Nanobody substitutions against a Sphingomonas cold shock protein

The target is a CspA family cold shock protein from Sphingomonas, possibly a single domain of it. The site is mainly a face of β-strands rich in aromatic side chains, together with adjoining loops and a short helical stretch.

Target sequence: MLSGTVYFYHAASGFGVIRADKGGDDAFVHESALRGCGLDRLEPRQRVTYALRTDARGQTCAHDLKLCG

Starting nanobody (VHH) sequence: EVQLVESGGGLVQPGGSLRLSCAASGFILSSYFSAWYRQAPGKGRELVAGIFDDGEIVYADSVKGRFTISRDNAKNTLYLQMNSLRPEDTAVYYCAALYGLSRGDPSFISYWGQGTLVTVSS

Here is the predicted structure of the unmutated complex.
Amino acid sequence: MLSGTVYFYHAASGFGVIRADKGGDDAFVHESALRGCGLDRLEPRQRVTYALRTDARGQTCAHDLKLCG
Amino acid sequence: EVQLVESGGGLVQPGGSLRLSCAASGFILSSYFSAWYRQAPGKGRELVAGIFDDGEIVYADSVKGRFTISRDNAKNTLYLQMNSLRPEDTAVYYCAALYGLSRGDPSFISYWGQGTLVTVSS
């Protein structure tokens, strides 16, 4: 499990970016990952824990999100 | 067919300015989240600035007030004006375009350029 801080979430586009705590790559988070966690959106500066998965196009995305670290 | 080509990188002194350009072909840039990322040696790749298809703009806190992102839709080109450059801005800068996912699709369509090196050194 990784931890990070929500940089932004753009509801019209259905995705956001999480800034990793430990200097790793910024992670994309898609709205579908929020539904699996009982969330409908994220807010800037929210703290989250997450796992990374690489999709079929090679994009690394956040999954298994939980609010608060 | 799809191509993003960055230009404008180079060596510059601290306090200097550079303007990066990213010419897109094979797709309409303004339909995507159009963004600049950078990767410094030994670091992960970070978002610097981006423009959404609706025109909303985001900046990394570390560059806010110094960098300005813009997009010329007629030229299908994304720009990054970098002012007051610092040694910590040294990185390879990448142009990227990300297509928002449909509700049933867990993945992005993403296009990336080859990168342009910016070195800030006295």

All structures here, and every gain, loss or lack of change, are estimated by computation rather than measured. Residues are numbered sequentially along each chain, not by an antibody scheme.

At the start, binder F33 (CDR1) and F52 (CDR2) both lie against target F8 and F15. Framework residues G44, R45 and L47 form backbone hydrogen bonds with the target loop from G23 to D26, and CDR3 covers target F28, H30 and Q59. Each variant is made from the baseline, the best design so far, and compared with it.

The first variant combines Y59V in CDR2 with L98V, G100V and S110T in CDR3, and predicted binding is improved. Binder G100 has no stable contact, whereas V100 rests against target F15. Position 98 still meets target F28, position 110 keeps its hydrogen bond to target Q59, and position 59 loses a backbone hydrogen bond to target Y7. Added nonpolar contact with an aromatic ring is a plausible source of the gain, but no substitution is tested alone. All four enter the baseline.

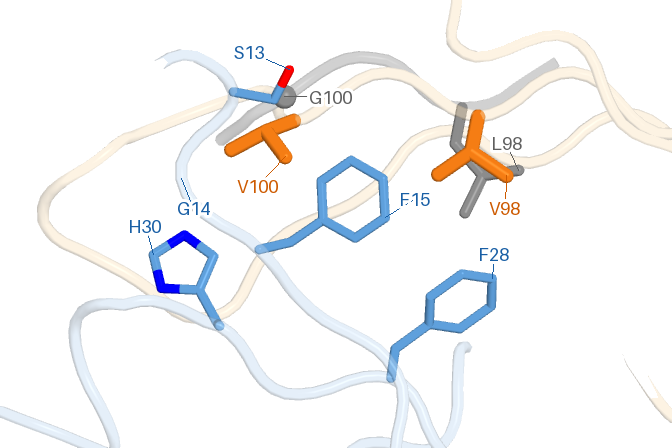
G100V and L98V near target F15, F28 and H30, with old side chains in gray, new ones in orange and target residues in blue. Only one of the repeated predictions is pictured each time, with dashes for its possible hydrogen bonds; a bond that most other predictions lack is treated as absent in the text.

S107D in CDR3 leaves predicted binding essentially unchanged. The serine only grazes target H30, D55 and R57, while the aspartate forms a salt bridge with R57. The charge pair may do little more than repay the cost of displacing water. The baseline keeps S107.

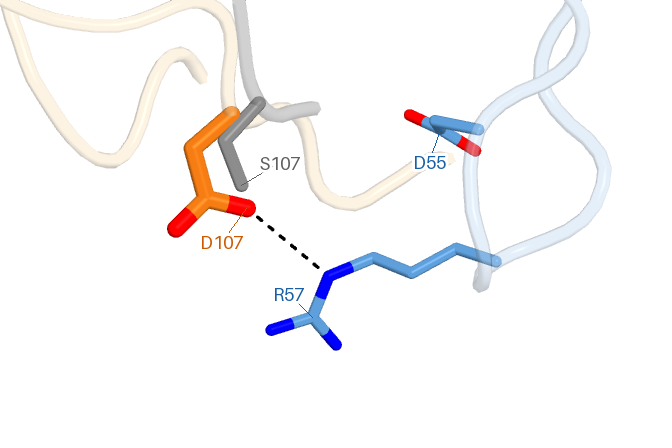
S107D beside target D55 and R57.

F108W, also in CDR3, is favored by the calculation. The phenylalanine contacts target F15, F28, H30, Q59 and C61. The tryptophan retains F28, Q59 and C61, and the backbone hydrogen bond at this position moves from target D55 to Q59. The larger ring may fill this patch better, although the contacts alone do not explain the gain. W108 is carried forward.

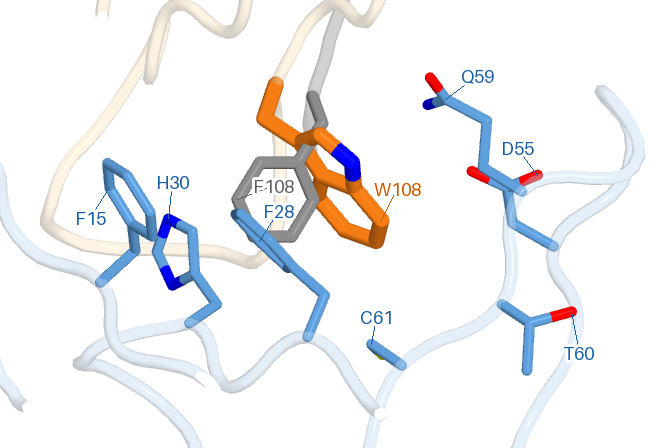
F108W among target F15, F28, H30, D55, Q59 and C61.

F52S in CDR2 gives a large predicted loss. The phenylalanine spans target F8, H10, S13 and F15, but serine reaches only H10. A small polar side chain probably leaves the target's aromatic rings poorly covered. F52 stays.

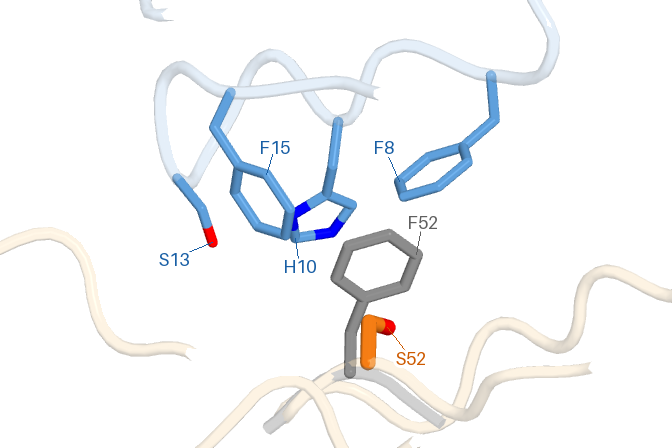
F52S with target F8, H10, S13 and F15.

With P106T in CDR3, the modelled interaction gets much weaker. Both residues only brush the target around H30 and S32, so direct contact explains little. Nearby, however, backbone hydrogen bonds from binder S102 to target H30 and from binder R103 to target R35 disappear. Proline restricts the backbone and may hold the loop in a shape that suits these bonds. The baseline retains it.

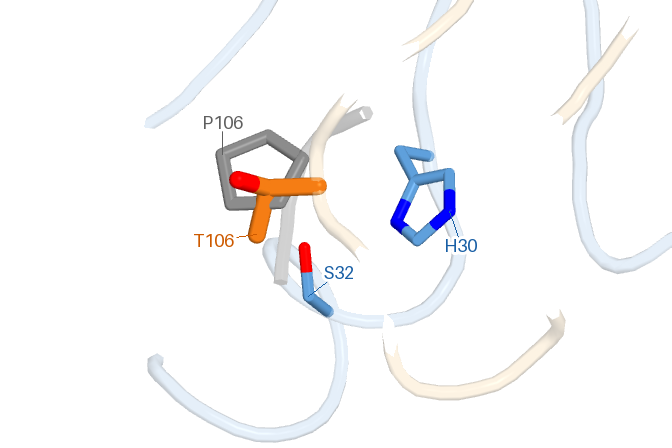
P106T near target H30 and S32.

A variant joining F52I to the CDR3 substitutions S102G, R103K and D105S underperforms in silico. Binder I52 keeps target F8, H10 and F15 but loses S13, and position 102 loses its backbone hydrogen bond to target H30, while position 105 keeps its own. Binder K103 preserves the salt bridge with target E31, but not the arginine's hydrogen bonds to target A11, A12 and R35. The loss cannot be assigned to any one substitution, and none is kept.

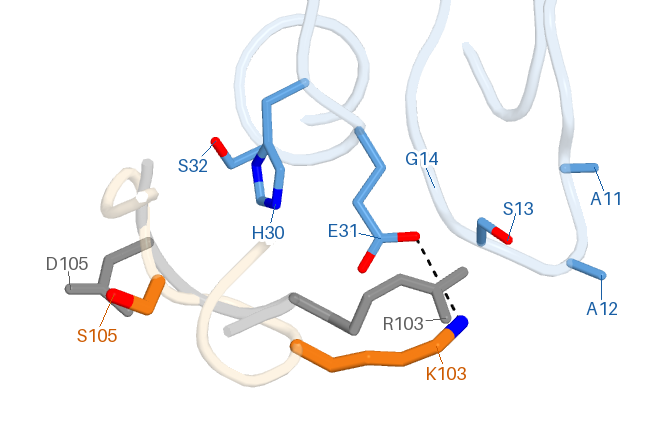
R103K and D105S with target A11, A12, H30 and E31.

Predicted binding is reduced by R103N alone. The arginine pairs with target E31, lies against G14 and hydrogen-bonds to the backbone of A11 and A12, whereas asparagine makes no lasting contact. Binder S102 and D105 also lose their backbone bonds to target H30. The length and charged tip of arginine seem to let it link a target loop to the neighboring helix. R103 stays.

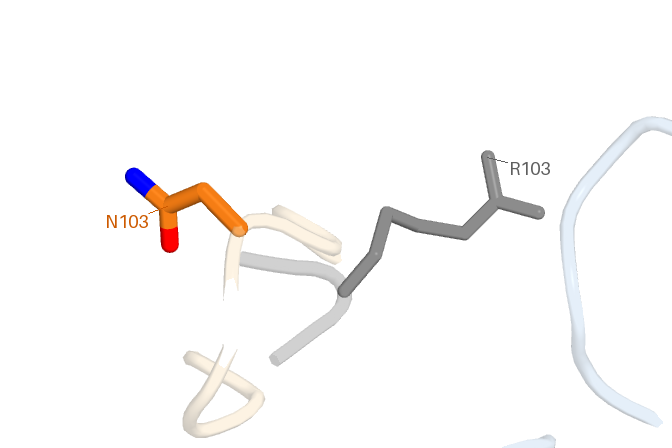
R103N, with the old binder laid onto the new pose and no target residue close enough to be drawn.

F52P is disfavored by the calculation and is not kept. Like serine, proline holds on to target H10 and gives up F8, S13 and F15, and binder E56 also loses its hydrogen bond to target H10. Lost aromatic packing is again a likely cause, though the contacts do not clearly show why proline costs less than serine.

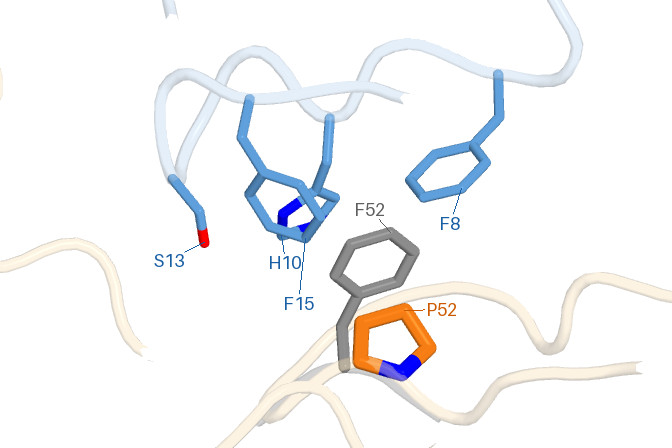
F52P with target F8, H10, S13 and F15.

V59I in CDR2 is about neutral in the calculation. Either side chain only skims target Y7, so the extra carbon apparently finds nothing to bury. The baseline keeps V59.

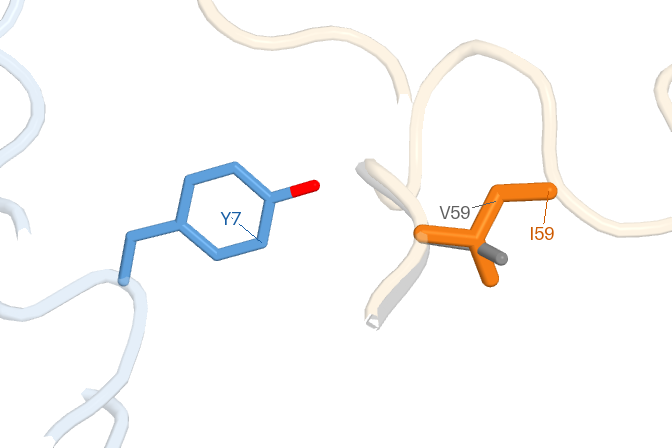
V59I next to target Y7.

After D54I in CDR2, the modelled interaction is about as strong as before. A hydrogen bond to target H10 gives way to nonpolar contact with the same residue. A histidine ring can take either kind of partner, and the exchange appears roughly even. D54 remains.

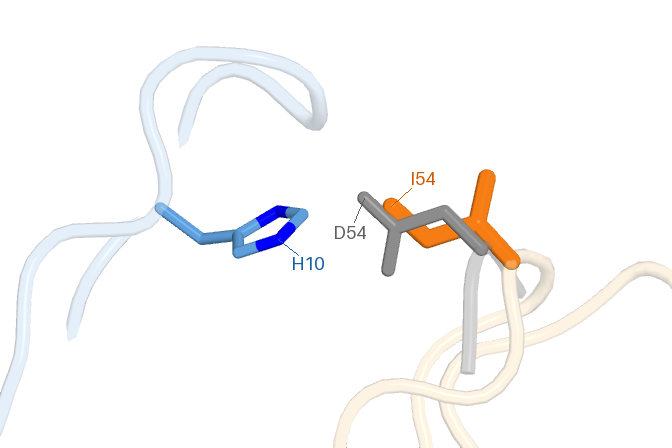
D54I beside target H10.

Combining F52L with V98M, R103V and P106Q in CDR3 produces a predicted loss. Binder L52 contacts target H10 and F15 but no longer F8 or S13, and binder M98 keeps target F28 but not F15. Binder V103 retains none of the arginine's contacts, including the salt bridge, while Q106 adds a hydrogen bond to target S32. The result agrees with the single substitutions at positions 52 and 103, but the individual effects cannot be separated. The baseline stands.

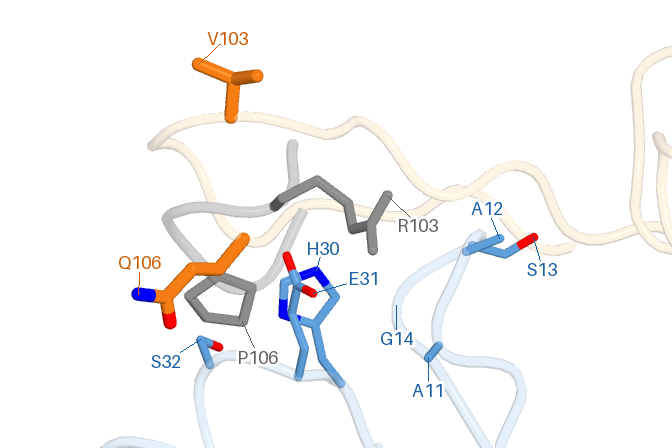
R103V and P106Q with target A11, A12, H30, E31 and S32.

F52Y is strongly disfavored by the calculation. The variant cannot be placed reliably on the target, so there are no new contacts to interpret. The added hydroxyl may be hard to accommodate among target F8, H10, S13 and F15, but this is conjecture. F52 is retained.

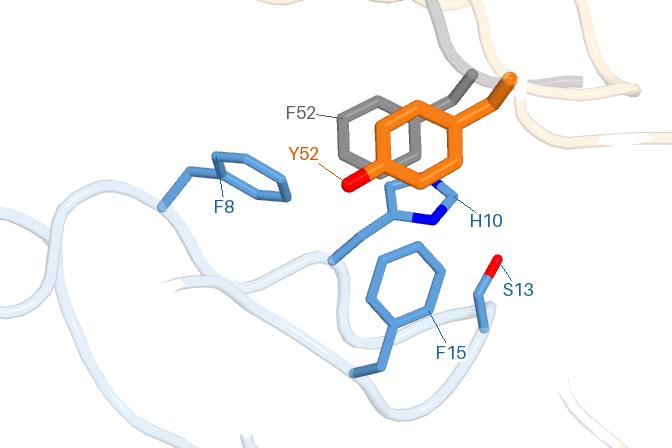
F52Y with target F8, H10, S13 and F15.

D105V in CDR3 brings a predicted gain. Both residues make a backbone hydrogen bond to target H30, and the differences lie elsewhere. Binder V100 now also meets target H30, binder R45 bonds to the backbone of target G58, and binder V59 replaces V48 in a backbone bond to target Y7. Binder W108 loses its backbone bond to target Q59. Exchanging a charge for a β-branched side chain may help the loop settle, though no direct contact accounts for the result. V105 joins the baseline.

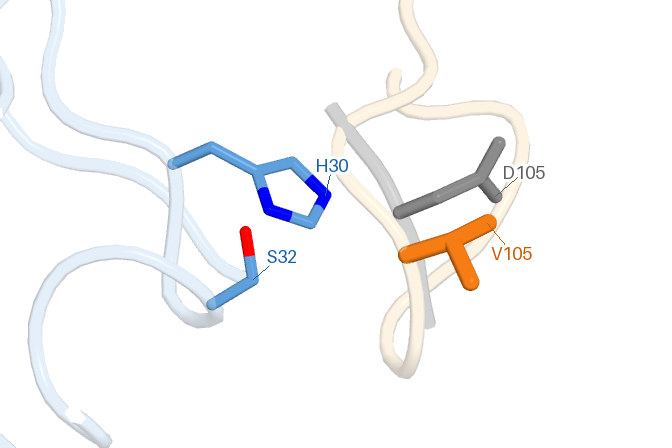
D105V near target H30 and S32.

With F33W in CDR1, the modelled interaction gets weaker. Tryptophan contacts target F8 and F15 as phenylalanine does, but hydrogen bonds from binder R45, L47 and V59 to target G58, R19 and Y7, respectively, are lost. The bulkier ring may shift how the whole nanobody sits. The substitution is dropped.

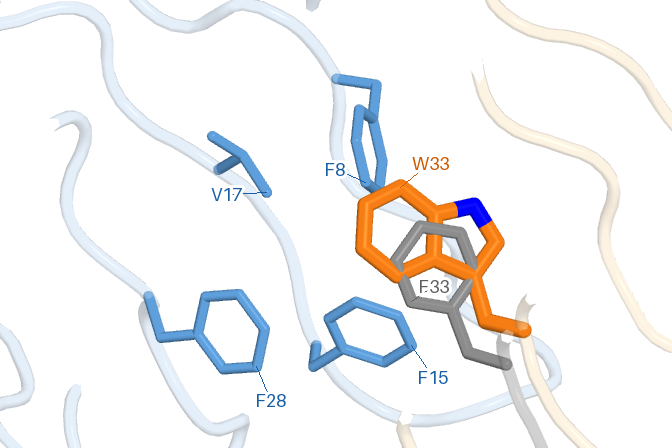
F33W among target F8, F15, V17 and F28.

F52R sharply reduces predicted binding. Arginine lies against target H10 and hydrogen-bonds to it, but gives up the phenylalanine's contacts with target F8 and F15, and binder E56 loses its own bond to that histidine. A flexible, charged side chain seems a poor match for this aromatic patch, and the baseline keeps F52.

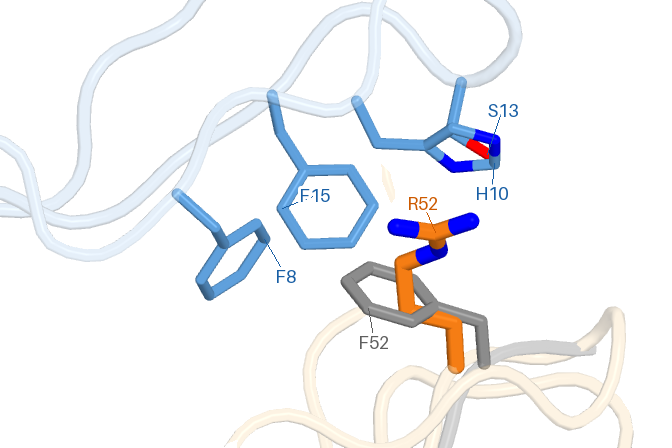
F52R with target F8, H10, S13 and F15.

F33I underperforms in silico by a wide margin. Isoleucine still touches target F15 but no longer F8, and binder L47 loses its contacts with target V17 and R19. Taken with F33W, this suggests that position 33 needs a side chain large enough to reach both target rings without disturbing the framework contacts. F33 stays.

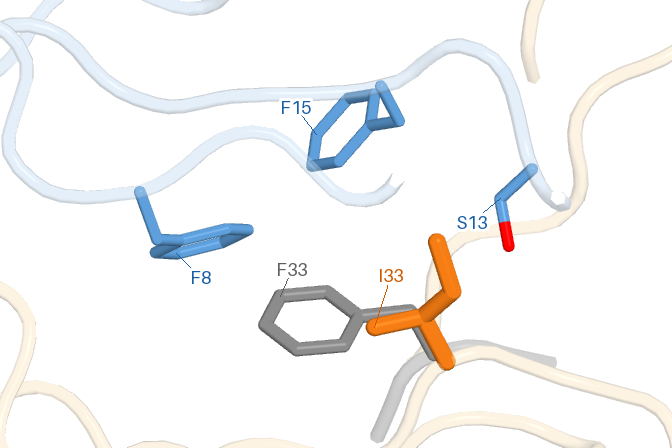
F33I with target F8, S13 and F15.

The best design overall is the baseline reached with D105V. It carries Y59V, L98V, G100V, D105V, F108W and S110T. Its predicted binding is greatly improved over the start, and its interface is modelled with confidence.

Final sequence: EVQLVESGGGLVQPGGSLRLSCAASGFILSSYFSAWYRQAPGKGRELVAGIFDDGEIVVADSVKGRFTISRDNAKNTLYLQMNSLRPEDTAVYYCAAVYVLSRGVPSWITYWGQGTLVTVSS

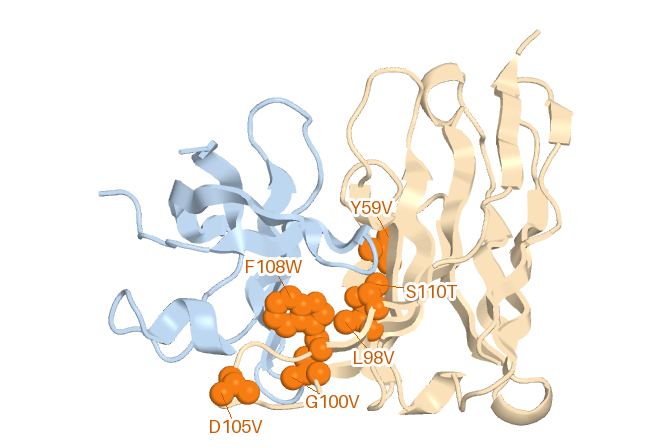
The whole final complex, with the target in pale blue, the binder in pale orange and the side chains that differ from the start as orange spheres.

Against this target, the predictions favor covering the aromatic strand face with well-fitted nonpolar side chains. Phenylalanine is preferred at binder positions 33 and 52, over target F8 and F15, and tryptophan at 108, against target F28, H30 and C61. Valines at binder 98 and 100 continue this surface, though they are supported only as part of a group. At the edge of the site, the calculation favors arginine at binder 103, linking target E31 to the backbone of A11 and A12, along with valine at 105 and proline at 106, which probably shape CDR3. Binder positions 54, 59 and 107 tolerate the single substitutions tried, and even a new salt bridge at 107 brings no predicted gain. The predictions argue against smaller, aliphatic or charged residues, or even tyrosine, at 52, a larger ring or an aliphatic residue at 33, a short neutral side chain at 103, and giving up the proline at 106.